Student: The target is a phasin domain-containing protein from a Candidatus Pacearchaeota archaeon: MADEGTLATTAQVLLAIGQNASAAQILEANTNIWILMAESEMERAFGDNIGIVANYGSITAANKQWLATIAANRAAFHAINQNQNSWQLATSQSKLNVCNSIWTGFLSDLKNNKADIVADLGL

The starting design is a 73-residue minibinder: SEKEKEAEKLALKGFKLITRFFRIAGKDAKRLTEEKAKAANRLIQLSFAVLDNPEAYIEEIKKVIEEVEKAVS

Predicted starting complex, target first:
Amino acid sequence: MADEGTLATTAQVLLAIGQNASAAQILEANTNIWILMAESEMERAFGDNIGIVANYGSITAANKQWLATIAANRAAFHAINQNQNSWQLATSQSKLNVCNSIWTGFLSDLKNNKADIVADLGL
Amino acid sequence: SEKEKEAEKLALKGFKLITRFFRIAGKDAKRLTEEKAKAANRLIQLSFAVLDNPEAYIEEIKKVIEEVEKAVS
């Protein structure tokens, strides 16, 4: 199955999920679901008419790396939250805490600086 | 454990630096040199990996955090 993500590759999502993931969590059918969820959530956070996925080709390389980091972390959040059985509890909780902290930081940045961020992206 | 808590703190610090690095580089592409990009990319890898294996990666992530801190100064 092909990688369906735009903002982050399957390899980036797998890196974020980590080494102890179950075989099911690393199937591309599942990583595609999680990255598409993350992208939809990011699009909603940016708001209507921005189109970060549709306009991906216009975004600079540095900003693509920033967006990839956010998207991979959020996709990993969904994957780990769906099934934590492969990890020790403290490990999966730490991973979810980090993923969530990155997500809430991203939302806060957008809330406080949306116009600047959109301009920086070239959108 | 104490190492797991330290790893979580270091991963969070790593991702905050990664965010700062790429936002600065997005405003001024000249700051995104090949050497600085390699350090930032390694920090991404370490910020994920240190959570899975704190004992293996805590010392390296500390070193790379310092390197990226210099890059964003």

How does it sit?

Tutor: Structures and binding effects here are a prediction model's plausible guesses, not measurements. Binder helix 1 lays Leu12, Phe15, Thr19 and Phe22 across a surface including target Trp66, Val98 and Ile102. At one end, its Glu8 hydrogen-bonds to target Ser94 and Asn97; at the other, its Arg23 and Lys27 form salt bridges with target Asp116 and Asp120. On binder helix 2, Phe48 meets target Leu15, Ala16 and Asn73, while Leu51 and Asp52 engage target Lys95.

Student: What does Leu12Ile do to the binder?

Tutor: The predicted effect is neutral. Isoleucine keeps the contact with target Val98 and adds Ser101, but the two similar hydrophobes seem interchangeable. The start remains the running best.

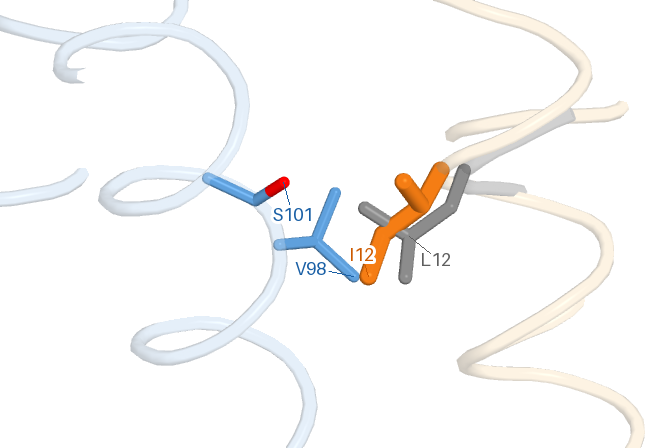
Leu12Ile beside target Val98 and Ser101, with the old side chain gray, the new orange and target residues blue. Dashes in these pictures mark polar contacts in a single prediction; the discussion ignores those that don't recur across predictions.

Student: And Glu4Leu, early in helix 1?

Tutor: It is predicted to boost binding and becomes the running best. Glutamate only grazes the target, whereas leucine rests against target Ala90 and Ser94, probably covering these small residues without the cost of burying a charge.

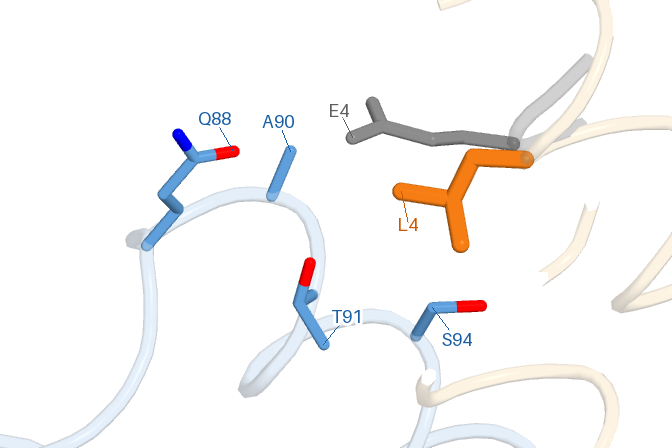
Glu4Leu near target Ala90, Thr91 and Ser94.

Student: What about adding Asp52Glu?

Tutor: The score is about level, so aspartate stays. Both acids pair with target Lys95. The longer glutamate trades a hydrogen bond to target Gln19's backbone for bonds to target Asn20 and Trp87, apparently an even exchange.

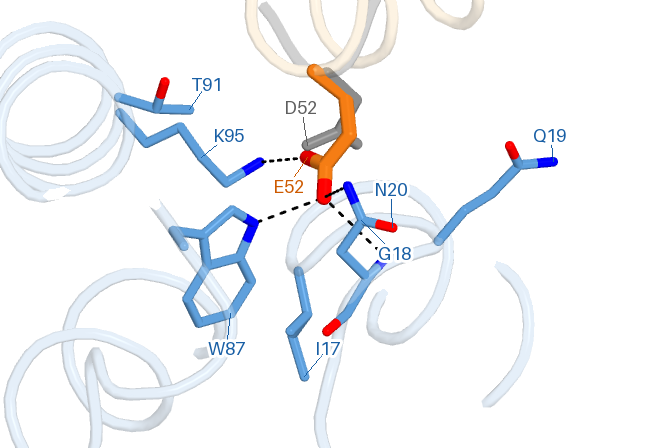
Asp52Glu among target Gln19, Asn20, Trp87 and Lys95.

Student: How does Glu8Asp/Ile18Asp/Arg23Gln fare?

Tutor: This variant is far inferior by the score. The shorter Asp8 loses the hydrogen bond to target Ser94, and neutral Gln23 loses the salt bridges to target Asp116 and Asp120. Binder position 18 hardly reaches target Thr69 either way. The lost charge pairing is a plausible cause, though no edit is isolated.

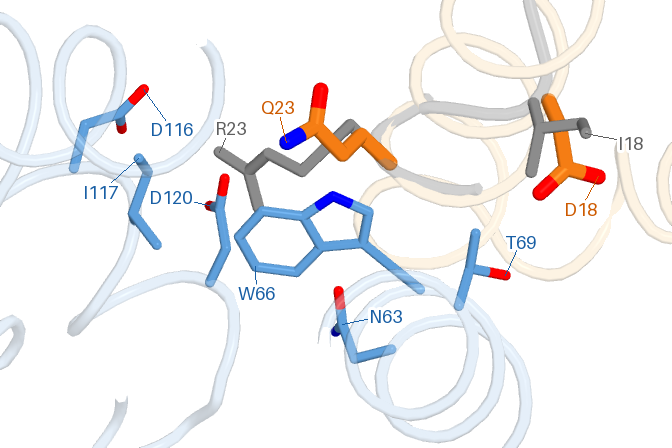
Arg23Gln and Ile18Asp with target Trp66, Thr69, Asp116 and Asp120.

Student: And Glu8Met alone?

Tutor: Predicted binding hardly changes, and the edit is dropped. Methionine lies against target Ser94 without glutamate's hydrogen bond, suggesting that bond is dispensable.

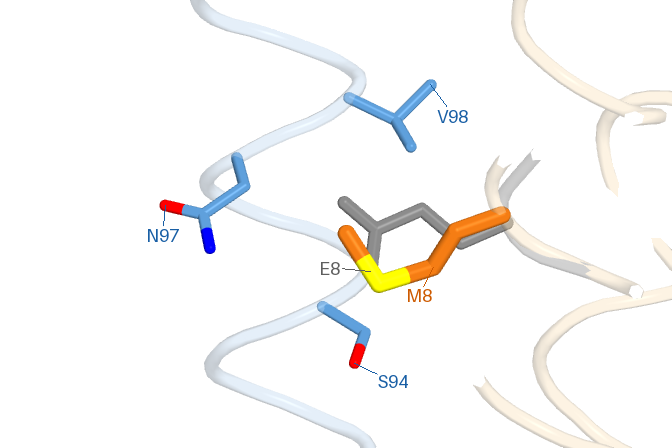
Glu8Met near target Ser94, Asn97 and Val98.

Student: What happens with Arg23Glu/Ala25Met/Asp52Pro?

Tutor: The predicted effect is strongly negative, and the binder cannot be placed reliably. Glu23 would face the target's aspartates with a like charge, while Pro52 would forfeit the bridge to target Lys95 and might distort helix 2. Met25 adds bulk near target Ala62. Any could contribute.

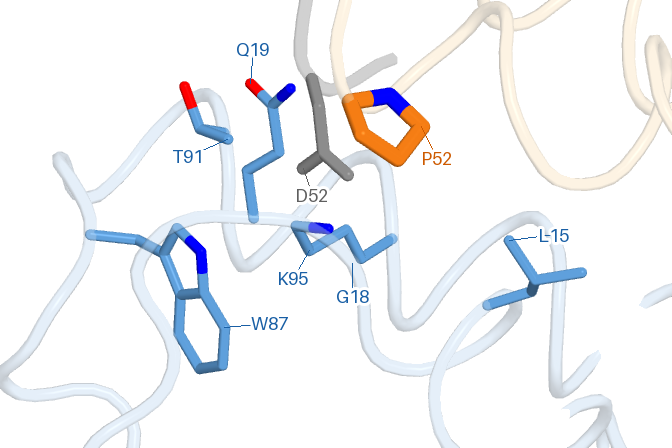
Asp52Pro with target Gln19, Trp87 and Lys95.

Student: Leu4Ile/Ile18Thr?

Tutor: It roughly ties by the score and is set aside. Ile4 covers target Ala90 and Ser94 as leucine does, adding Thr91. Binder position 18 gives up only a marginal contact.

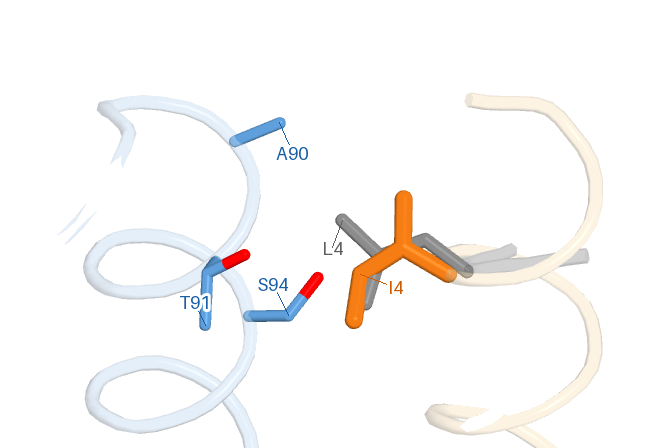
Leu4Ile beside target Ala90, Thr91 and Ser94.

Student: How about Leu4Ser/Glu8Tyr/Phe22Val?

Tutor: It is predicted to diminish binding sharply, with no trustworthy placement. Smaller side chains would likely uncover target Ala90 at one end and Ala62, Gln65 and Trp66 at the other, while tyrosine might crowd target Ser94. Their effects cannot be separated.

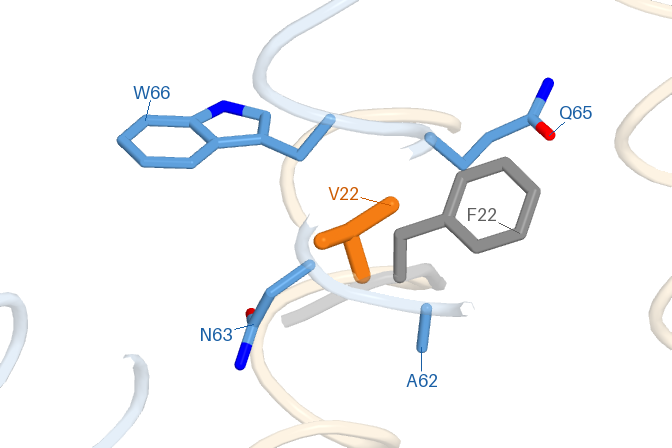
Phe22Val with target Ala62, Gln65 and Trp66.

Student: What does Ala11Lys do in helix 1?

Tutor: Its predicted effect is strongly negative. Lysine still meets target Val98, but binder Phe15, Arg23 and Phe48 lose contact with target Val98, Trp66 and Asn73, respectively. A long, charged side chain seems to fit poorly here and unsettle the wider interface.

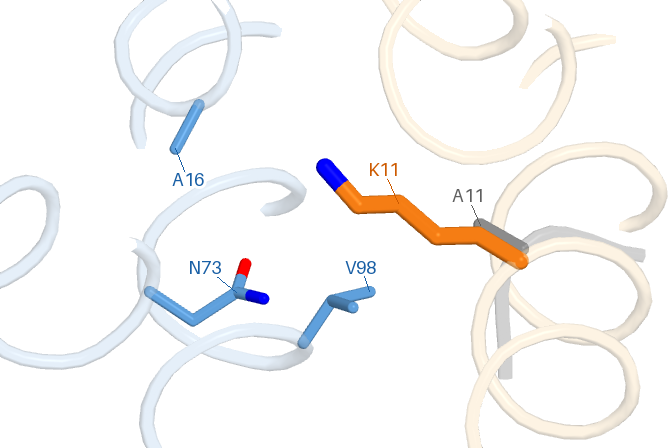
Ala11Lys among target Ala16, Asn73 and Val98.

Student: And Leu12Lys/Tyr57Ser?

Tutor: By the score, it is far inferior. Lys12 leaves target Val98 for Ser101, perhaps because charge suits valine poorly. Binder position 57, in helix 3, has no lasting target contact either way, but could matter to the fold.

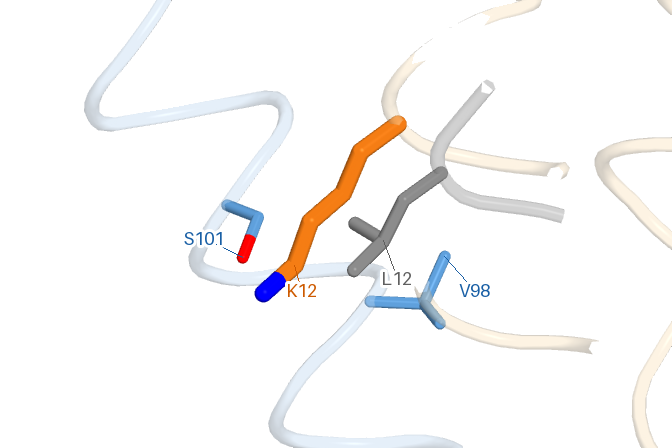
Leu12Lys beside target Val98 and Ser101.

Student: What about Ala11Ser/Leu32Phe/Phe48Gln?

Tutor: The predicted effect is positive, making this the running best. Ser11 only brushes target Val98, and Phe32, in a binder loop, makes no consistent contact. Gln48 keeps target Ala16, exchanging Leu15 and Asn73 for Gly18. These contacts do not explain the gain.

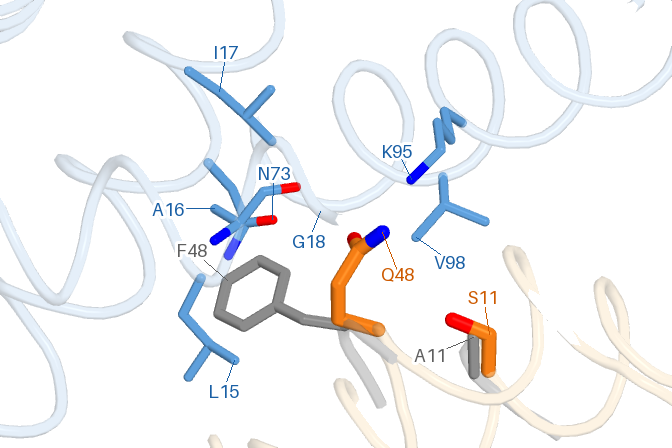
Phe48Gln and Ala11Ser with target Leu15, Ala16, Gly18 and Val98.

Student: How does Leu12Ile do on this background?

Tutor: Again the predicted effect is neutral. Isoleucine adds target Ser101 to Val98 without evident benefit, so leucine stays.

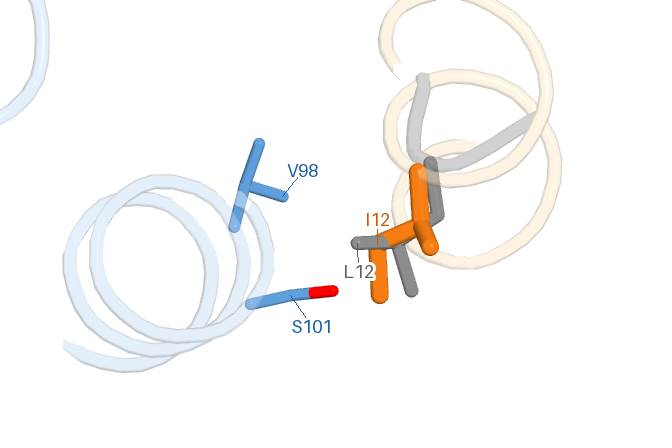
Leu12Ile near target Val98 and Ser101.

Student: Gly26Ser/Leu51Arg?

Tutor: This pair is predicted to diminish binding greatly. Ser26, like glycine, only skims the target. Arg51 gains hydrogen bonds to target Asn73 and the Ala16 backbone, but still lies against target Lys95 and Val98. Positive charge there may cost more than those bonds return, though serine could share the blame.

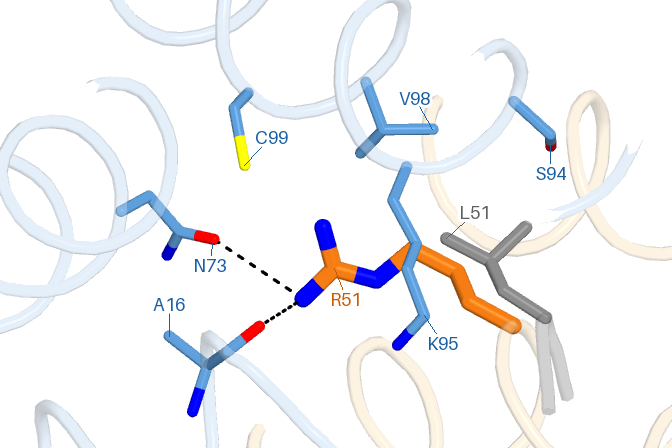
Leu51Arg among target Ala16, Asn73, Lys95 and Val98.

Student: And Thr19Leu/Gln48Ser?

Tutor: It is superior by the score and becomes the running best. Threonine meets only target Trp66, whereas Leu19 also reaches target Thr69 and Ile70. Ser48 replaces packing against target Ala16 and Gly18 with a hydrogen bond to target Leu15's backbone. Fuller hydrophobic coverage, that bond, or both may help.

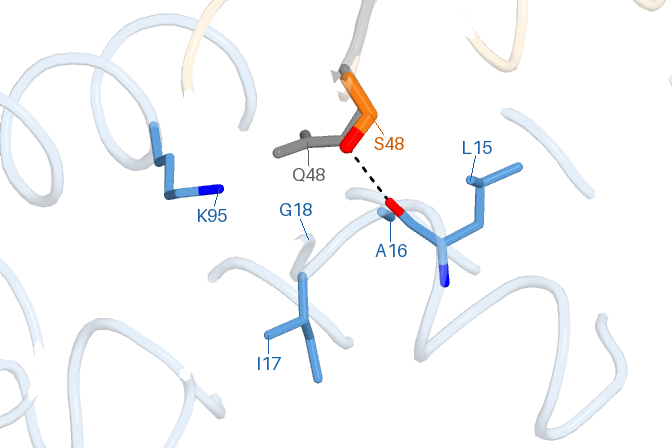
Gln48Ser beside target Leu15, Ala16 and Gly18.

Student: What comes of Ser11Trp/Arg23Thr/Gly26Leu?

Tutor: The predicted effect is strongly negative, leaving the binder's position uncertain. Thr23 cannot keep the salt bridge to target Asp120. Trp11 and Leu26 may be too bulky beside target Val98 and Ala62, respectively.

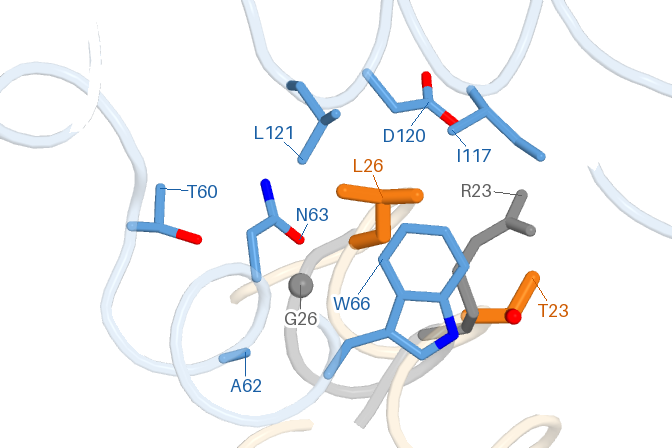
Gly26Leu and Arg23Thr with target Ala62, Asn63, Trp66 and Asp120.

Student: Phe22Glu/Lys27Leu/Asp52Leu?

Tutor: That variant is far inferior by the score. The leucines still touch the target but lose the salt bridges to its Asp120 and Lys95. Glu22 hydrogen-bonds to target Thr69, yet puts charge against target Trp66 in place of an aromatic ring. Contact persists, seemingly with poorer chemistry.

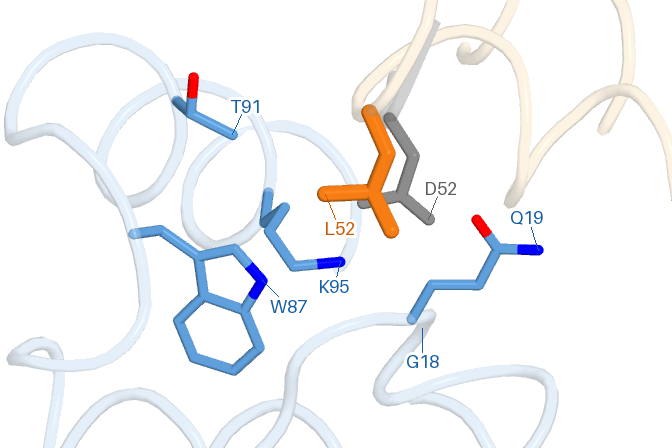
Asp52Leu among target Gly18, Gln19, Trp87 and Lys95.

Student: What does Leu51Asp do?

Tutor: Predicted binding is about unchanged, so leucine stays. Aspartate gives up target Val98 but hydrogen-bonds to target Ser94 and pairs with Lys95. Polar interactions apparently compensate for lost hydrophobic packing.

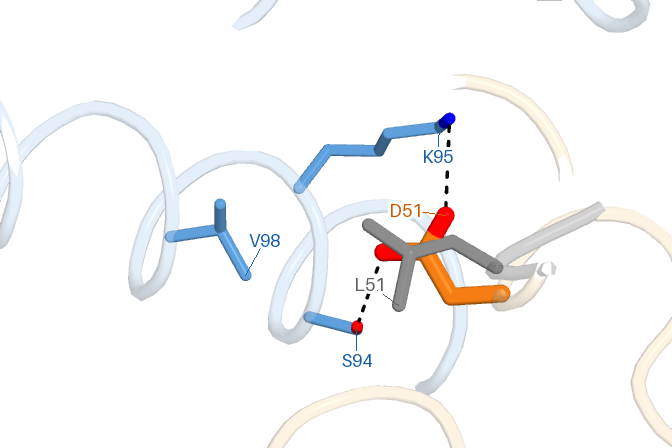
Leu51Asp beside target Ser94, Lys95 and Val98.

Student: And Ser11Asn/Lys27Asp/Gln45Thr?

Tutor: The predicted effect is negative. Asp27 puts a like charge beside target Asp120 where lysine forms a salt bridge, a likely but unisolated cause. Asn11 still meets target Val98, and binder position 45 loses only a faint touch on target Leu15.

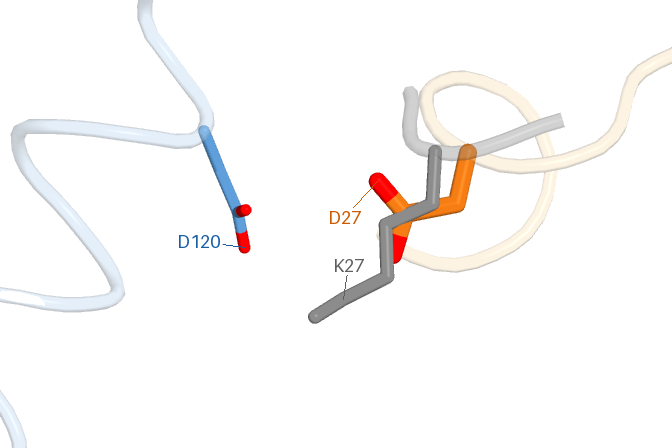
Lys27Asp near target Asp120.

Student: How about Leu19Arg/Ile44Gln/Gln45Pro?

Tutor: It is predicted to diminish binding. Arg19 abandons target Trp66, Thr69 and Ile70 for a salt bridge with Asp109, and binder Gln44 gains a hydrogen bond to target Thr69. The lost packing, or proline straining helix 2, may outweigh both.

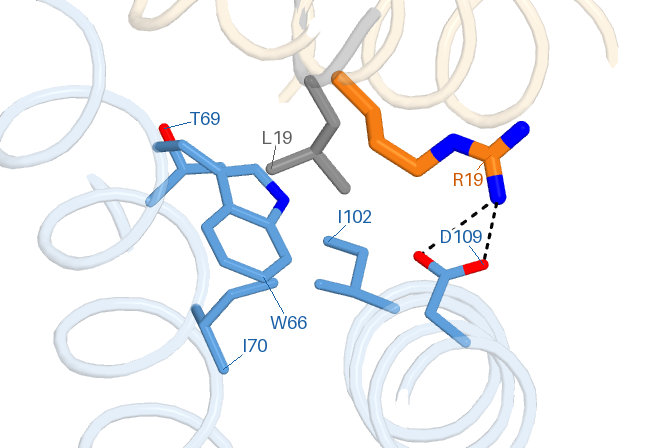
Leu19Arg with target Trp66, Thr69, Ile70 and Asp109.

Student: Which design is best overall?

Tutor: The one carrying Glu4Leu/Ala11Ser/Thr19Leu/Leu32Phe/Phe48Ser, far superior to the start by the score, with a confidently predicted interface: SEKLKEAEKLSLKGFKLILRFFRIAGKDAKRFTEEKAKAANRLIQLSSAVLDNPEAYIEEIKKVIEEVEKAVS

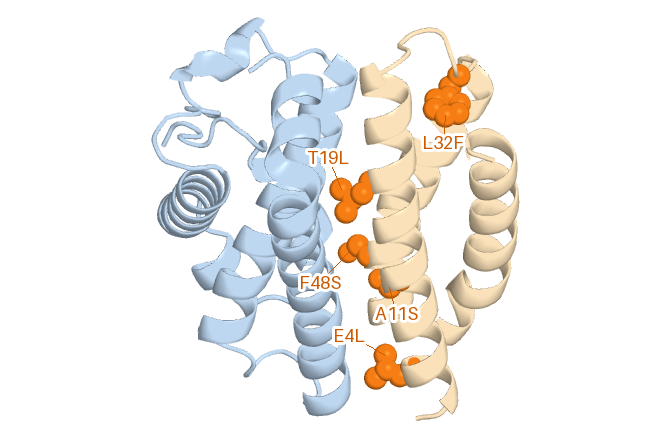
The final complex, target pale blue and binder pale orange, with side chains that differ from the start as orange spheres.

Student: So what does this target want?

Tutor: The predictions favor a hydrophobic stripe on binder helix 1: leucine or isoleucine at 4 and 12, Phe15 against target Val98 and Ile102, and Leu19 and Phe22 around target Trp66. Only Glu4Leu earns credit alone, and Phe15 is never varied.

They also favor complementary charges: binder Arg23 and Lys27 facing target Asp120, and an acid at 52 facing target Lys95. Small residues suit binder position 11, serine at 48 can bond to the target backbone, 8 tolerates methionine, and 51 accepts leucine or aspartate.

They disfavor lysine at binder position 11. Less certainly, because the edits come combined, they disfavor charge at 12, 19 or 22, arginine at 51, enlarging Gly26, proline in helix 2, and giving up the salt bridges.